# Shaping a nanobody against a Bacillota NADH-quinone oxidoreductase

The target is an NADH-quinone oxidoreductase from Bacillota, possibly just one domain of it. The site combines helix and strand residues with largely hydrophobic loops, and it includes a glutamate and an arginine. The binder is a 112-residue nanobody, numbered sequentially rather than by an antibody scheme.

Target sequence: MESNQVMKQIKEKYQQVEILDNHLLVPETDIKAVMKELRDAYGYNVLSNETAVDYQEYFEVIYNICRVPEGDMINIKVKIDREKAEIPSVVDIWPSAGWQEREIFDLLGIRFTDHPDMRRILLEDDFEGHPLRRDFKWVGGRD

Starting nanobody: EVQLVESGGGLVQAGGSLRLSCVASGIDFDRALMAWYRQPPGNERDWVATIYKSLPVYADSVKGRFTVSRDNAKNTLYLQMNSLEPEDTATYYCWDLIRNIWGQGTLVTVSS

Modelled complex:
């Protein structure tokens, strides 16, 4: 089954999912179920990338999932409320999400619920703020 | 040793372009969290842009005019500055946020 047909079947089951040119736009409330189904029913066995972007009014979490050996990819995006800044973790679906979600937390301050070890991975624990946020203010080091 | 060295600054007329470079040595550049900051004469440092992997973020004042990029094979961070205006006059610094190391800066002067 081609990836574009997979996306159509997901939208038929999850009516609030949108299909845009080259990706699925999935509500936060459906993301865990959609991702489990993509892995378990459709064979998307590799999370090749998980990232996020601060669009000022909201955050967008972005996933690239692949089927091996078929070699096709689906791009999934989730818009989340910038003030709440929470989304379910997918680490129980793809273990490689563990460190990628910690990077997103470290740099953007998005918390992944049910993540087994949600803490900074790049910056020191006492670093103030999240430097990929659009409103990040560098306070300046002591000099 | 870990070192960041900026270059490419100079005098340019308004509307012109410059490309700044920041060469990093002694670090794992592929995983570095890098930023450009600038300090206008007599003012505090202002954030310009940050990049992690292929994900750039820009200050509103430079969005659409400046592009941050990296060449991991050369351990080099770039800032392409287009449509320069006199308010872009500053010393430009690169910063490795993870290691908290700054370069020495490179002066950009934009004349009207």

Every structure and binding outcome here is computed, and nothing has been measured. Each variant is built on the best design so far, the incumbent, and all changes are to the binder.

## 1. Ile98Tyr

Should Ile98Tyr be adopted, the target is predicted to be held more weakly. Ile98 in CDR3 rests against the target's Leu122. The larger ring may fit poorly there, but the variant has no reliable pose to confirm this. The starting design remains the incumbent.

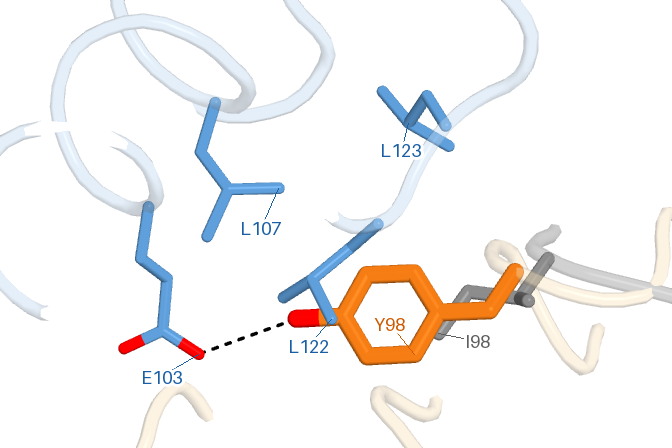
Ile98Tyr, with the old side chain in gray, the new one in orange, and target residues Glu103, Leu107, Leu122 and Leu123 in blue. The close-ups each come from a single predicted structure, whose polar contacts are dashed; the discussion ignores those that don't recur across predictions.

## 2. Tyr52Gly/Val57Leu/Tyr58Phe/Leu97Asn

As long as these changes are included, the binder is expected to underperform the incumbent. Tyr52 in CDR2 hydrogen-bonds to the target's Glu103 and covers its Leu107 and Leu122, while Leu97 in CDR3 meets target Pro131. Glycine removes the ring and asparagine makes a greasy contact polar. Either could hurt, but four simultaneous changes and an uncertain pose leave the cause open.

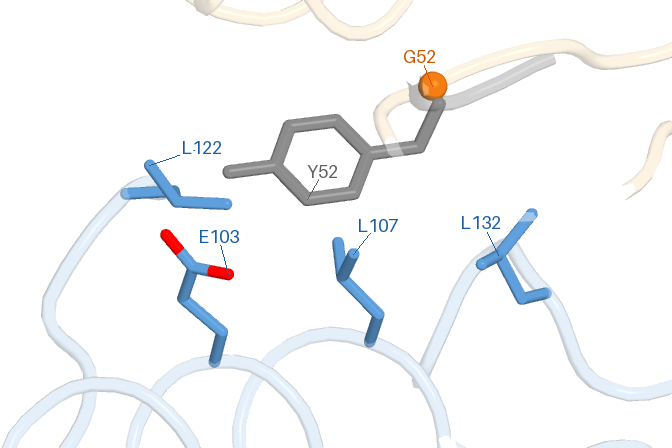
Tyr52Gly laid onto the incumbent's pose, near target Glu103, Leu107, Leu122 and Leu132.

## 3. Leu33Ile/Leu55Met

The Leu33Ile/Leu55Met variant is predicted to gain affinity, and it becomes the incumbent. Ile33 in CDR1 keeps leucine's contacts with target Leu107 and Leu123. In CDR2, the longer, flexible Met55 retains target Thr51 and also reaches Leu132. Elsewhere, binder Leu97 picks up target Phe127, while binder Ile98 and Trp102 lose their packing against Leu122 and Trp138, respectively. Methionine's reach is a plausible explanation, though neither change is tested alone.

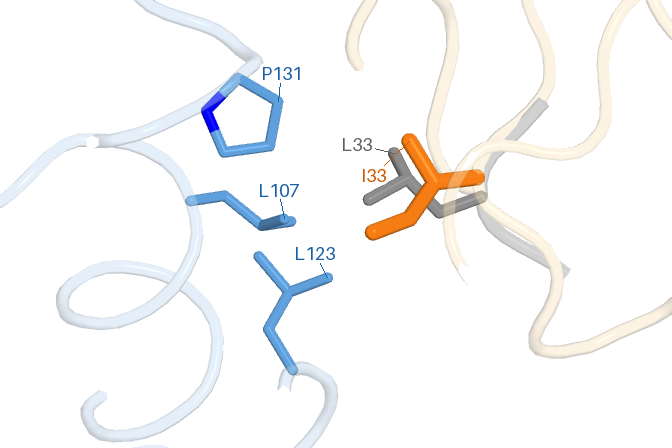
Leu33Ile beside target Leu107, Leu123 and Pro131.

## 4. Thr50Met/Lys53Tyr/Val57Met/Leu97Tyr

For this variant, computed affinity falls far below the incumbent's. Tyrosine cannot replace the salt bridge from CDR2's Lys53 to target Glu103. The other changes enlarge side chains already in contact: Thr50 and Val57 of CDR2 with target Leu132, and Leu97 with target Phe127 and Pro131. Lost charge and crowding are both suspects, but no dependable pose emerges.

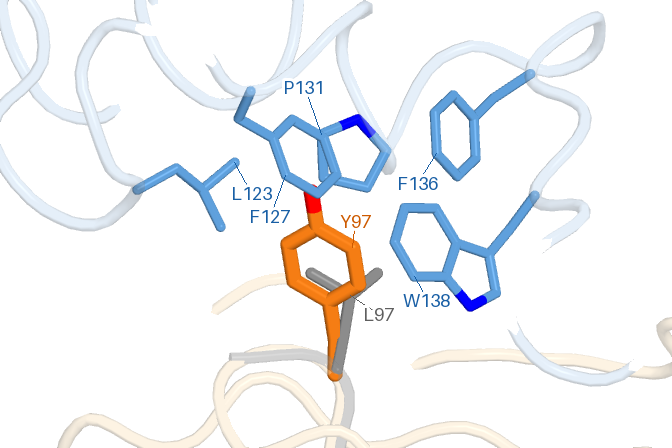
Leu97Tyr overlaid on the incumbent's pose, among target Leu123, Phe127, Pro131, Phe136 and Trp138.

## 5. Lys53Arg/Val57Met/Ile98Glu/Asn100Met

With these changes, the modelled binder holds the target far less firmly. Arginine keeps the positive charge facing target Glu103, so charge loss at 53 cannot be the explanation. Met57 adds length by target Leu132 and Arg134, Glu98 brings a charge near target Leu122 and Leu123, and Met100 replaces a CDR3 residue that only grazes target Trp138. The complex is too uncertain to tell which matters.

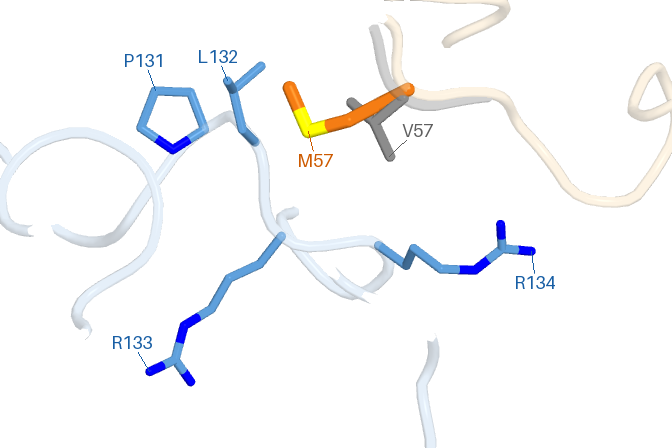
Val57Met placed on the incumbent's pose, beside the target stretch from Pro131 to Arg134.

## 6. Leu97Val

The way I read the prediction, Leu97Val is a non-event for binding. Valine is one carbon smaller yet still reaches target Phe127 and Pro131. Binder Ile33 gains target Pro131 and framework Trp102 regains target Trp138, but these extra contacts bring no clear benefit. The incumbent keeps its leucine.

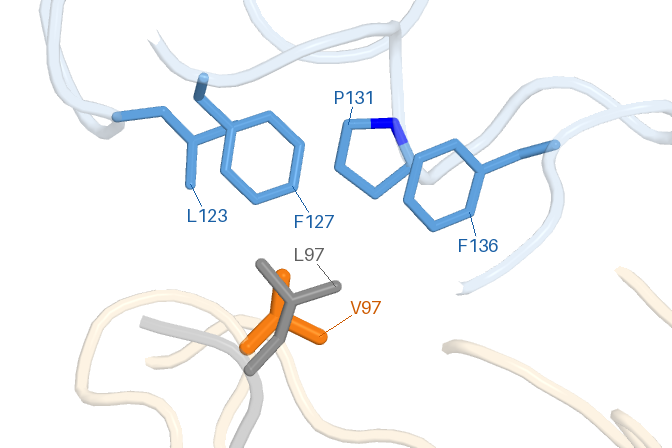
Leu97Val with target Leu123, Phe127, Pro131 and Phe136.

## 7. Arg31Tyr/Lys53Ala/Val57Leu/Asn100Phe

Should this set be adopted, the target is expected to be held much more weakly. Arg31 in CDR1 only brushes target Glu103 and Leu122, and binder Asn100 is similarly peripheral. Ala53 gives up the salt bridge, and Leu57 adds bulk against target Leu132 and Arg134. I suspect those two, although the variant cannot be placed with confidence.

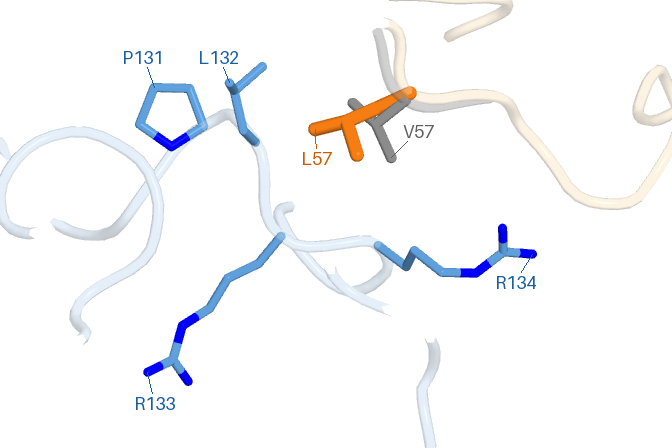
Val57Leu superimposed on the incumbent's pose, near target Pro131, Leu132, Arg133 and Arg134.

## 8. Leu97Ala/Ile98Arg

As long as Leu97Ala/Ile98Arg is included, the binder is predicted to trail the incumbent. Alanine may be too short to reach target Phe127 and Pro131, while arginine puts a charge beside the target's Leu122 and Leu123. Both are inferences from the old contacts, since the new arrangement is unresolved.

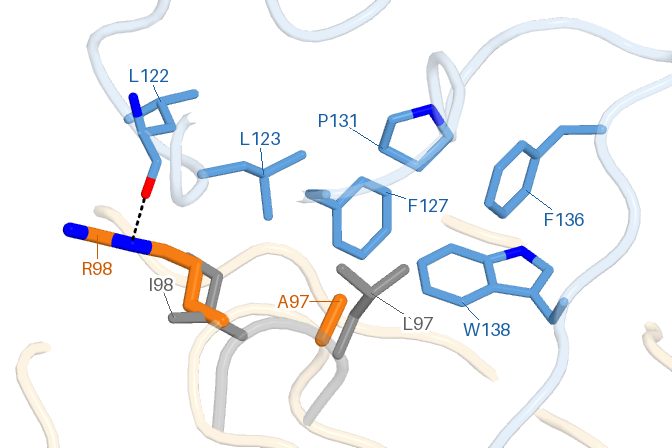
Leu97Ala/Ile98Arg near target Leu122, Leu123, Phe127 and Pro131.

## 9. Ser54Glu

The Ser54Glu variant is expected to keep roughly the incumbent's affinity. Ser54 in CDR2 skims target Thr51, and glutamate instead skims target Asn49. Trading one marginal contact for another seems to matter little, and the incumbent stands.

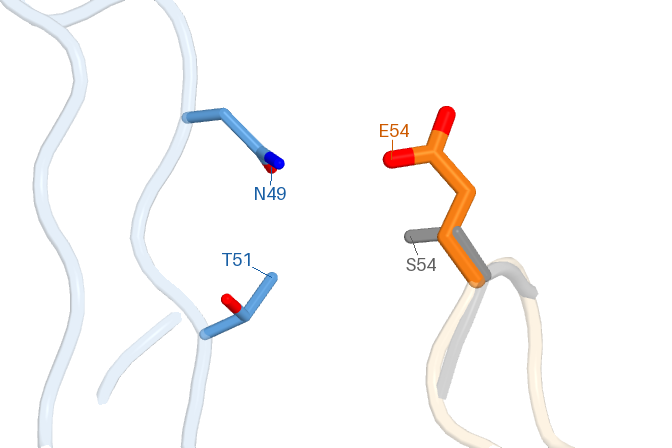
Ser54Glu next to target Asn49 and Thr51.

## 10. Ser54Glu/Pro56Ala/Leu97Val/Ile98Gln

For this variant, predicted affinity rises above the incumbent's, and all four changes carry forward. Glu54 now hydrogen-bonds to target Asn49 and lies against Thr51. Val97 keeps target Phe127 and Pro131, and Gln98 settles onto target Leu123, which isoleucine hardly reached. Ala56 in CDR2, like the proline before it, makes no lasting contact. The Ile33 and Trp102 contacts from variant 6 reappear.

Ser54Glu and Leu97Val are each neutral alone, so the gain presumably involves the other two changes or the combination. Removing proline might let CDR2 position Glu54 better, but no variant isolates that.

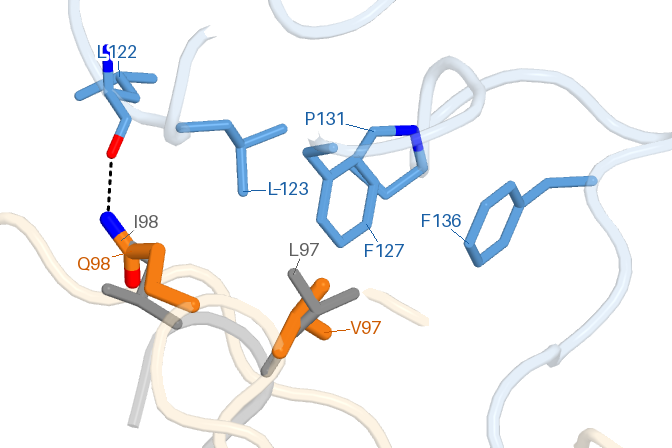
Leu97Val/Ile98Gln among target Leu122, Leu123, Phe127, Pro131 and Phe136.

## 11. Ile33Tyr

With Ile33Tyr, the binder is computed to hold the target far less firmly. Ile33 nestles among target Leu107, Leu122, Leu123 and Pro131. No trustworthy pose results, but this lone change suggests that a large ring with a polar tip is a poor match for that hydrophobic cluster.

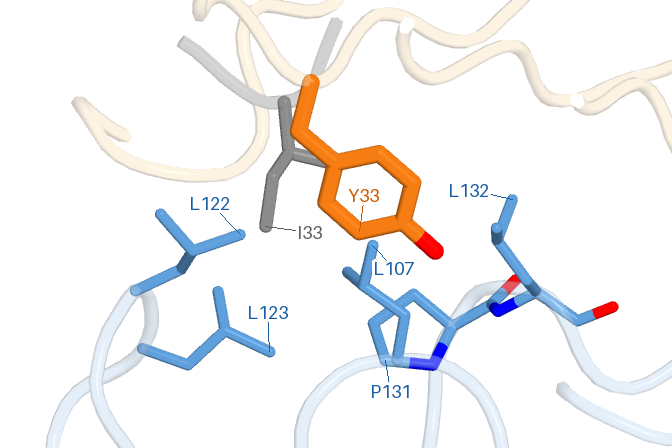
Ile33Tyr amid target Leu107, Leu122, Leu123, Pro131 and Leu132.

## 12. Lys53Val/Val57Tyr

The way I see it, Lys53Val/Val57Tyr is a large predicted loss for binding. Valine cannot pair with target Glu103, and tyrosine needs much more room by target Leu132 and Arg134. The binder's placement is uncertain, and the two effects cannot be separated.

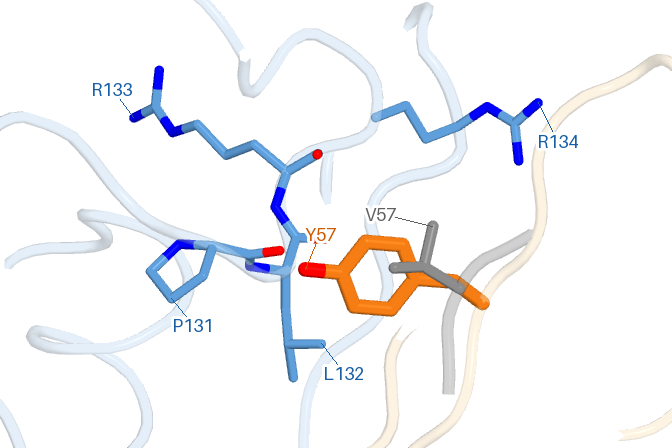
Val57Tyr laid onto the incumbent's pose, alongside target Pro131 through Arg134.

## 13. Tyr52Ile/Tyr58Phe

Should Tyr52Ile/Tyr58Phe be adopted, the predicted hold on the target will be far weaker. Ile52 keeps target Leu107 but trades Glu103, hydrogen bond included, and Leu122 for Pro131 and Leu132. The pose shifts: framework Tyr37 gains target Gly140 and Gly141, and framework Trp47 gains Trp138, while binder Ile33 loses Leu107 and Pro131 and binder Thr50 loses Leu132.

CDR2 position 58 also loses its backbone hydrogen bond to target Arg134. Phenylalanine has the same backbone as tyrosine, so that loss probably reflects the shift.

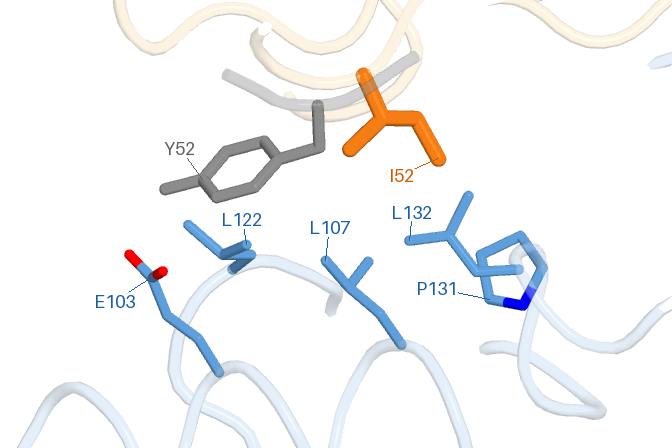
Tyr52Ile with target Glu103, Leu107, Leu122, Pro131 and Leu132.

## 14. Tyr58Asp

As long as Tyr58Asp is included, the binder is predicted to outbind the incumbent, so the change is kept. Both residues make the same backbone hydrogen bond to target Arg134, and the contacts therefore do not explain the gain. One possibility is that a negative charge complements Arg134, which also has the binder's positive Lys63 nearby.

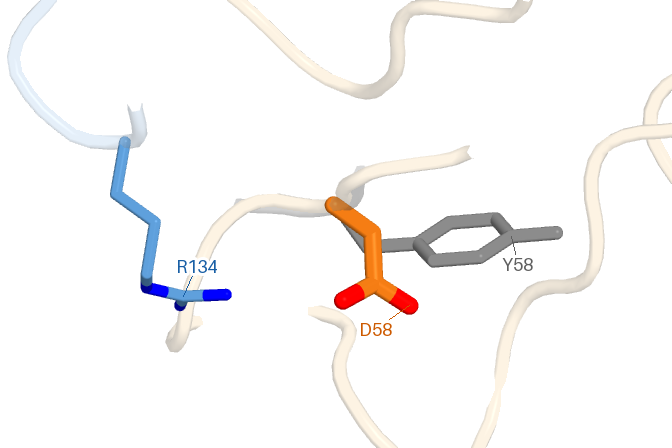
Tyr58Asp beside target Arg134.

## 15. Ile33Phe/Asp58Glu

The Ile33Phe/Asp58Glu variant is expected to lose affinity. Glu58 preserves the charge and the backbone bond to target Arg134. Phe33 drops target Leu122 and adds Leu132 and Trp138 as the pose moves. Binder Arg31 gains target Trp99, and binder Trp47 and Thr50 gain Trp138, but Val97 and Gln98 lose their packing with target Phe127, Pro131 and Leu123. The ring may be levering CDR3 away, though Glu58 could contribute.

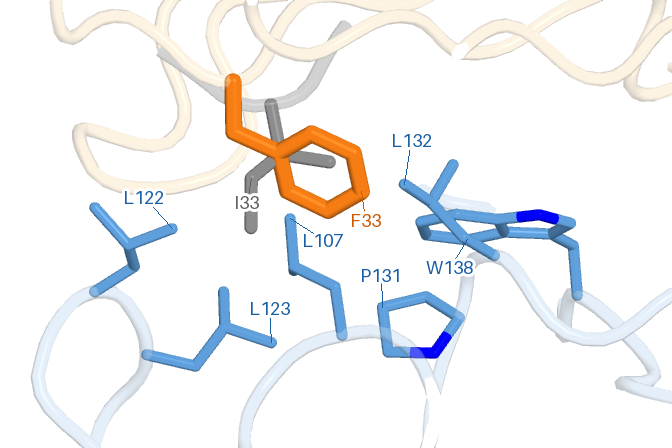
Ile33Phe among target Leu107, Leu122, Leu123, Pro131, Leu132 and Trp138.

## 16. Lys53Leu/Val57Phe/Asp58Trp/Trp95Tyr

For this variant, modelled affinity falls steeply relative to the incumbent. It removes the salt bridge to target Glu103, puts two large rings near target Arg134, and shrinks Trp95, the CDR3 residue lying against target Phe136 and Trp138. Any of these could be costly, and there is no credible pose to distinguish them.

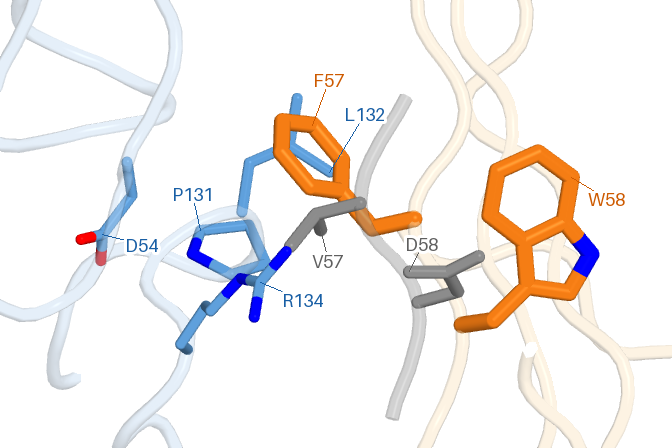
Val57Phe/Asp58Trp near target Asp54, Pro131, Leu132 and Arg134.

## The resulting design

The best design is variant 14, which carries Leu33Ile/Ser54Glu/Leu55Met/Pro56Ala/Tyr58Asp/Leu97Val/Ile98Gln. It is predicted to bind far better than the starting nanobody, with moderate confidence in the modelled interface.

Final sequence: EVQLVESGGGLVQAGGSLRLSCVASGIDFDRAIMAWYRQPPGNERDWVATIYKEMAVDADSVKGRFTVSRDNAKNTLYLQMNSLEPEDTATYYCWDVQRNIWGQGTLVTVSS

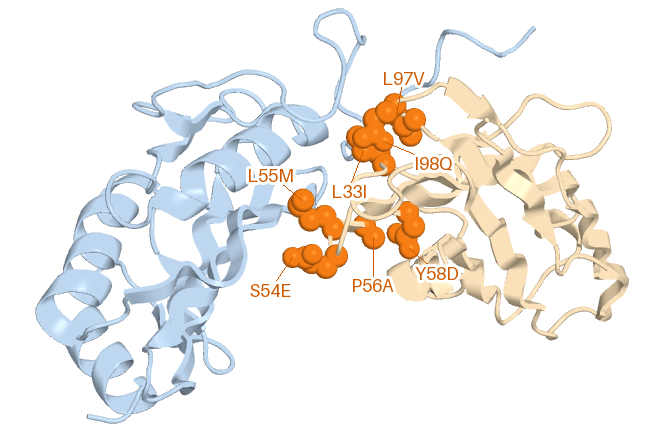
The whole final complex, with the target in pale blue, the binder in pale orange, and side chains that differ from the start as orange spheres.

## What this target wants

The predictions favor compact aliphatic side chains against the target's hydrophobic patches: isoleucine at binder position 33 for Leu107, Leu122, Leu123 and Pro131, and valine or leucine at 97 for Phe127 and Pro131. Binder Thr50, Met55 and Val57 cover target Leu132, while binder Trp95, Tyr37, Arg45 and Trp102 surround target Trp138.

For the polar contacts, they favor binder Tyr52 and Lys53 facing target Glu103, and Asp58 near target Arg134, which also forms a salt bridge with binder Asp60. The binder's Glu54, Ala56 and Gln98 are supported only as part of a group.

They disfavor aromatic rings at 33 and tyrosine at 98. Every variant that replaces Tyr52 or Lys53, or enlarges Val57, is also predicted to bind worse, although none of these changes is tested alone and Lys53 never changes without Val57. Be wary, too, of new contacts that come with a shifted pose: both such variants give up established packing and lose predicted affinity.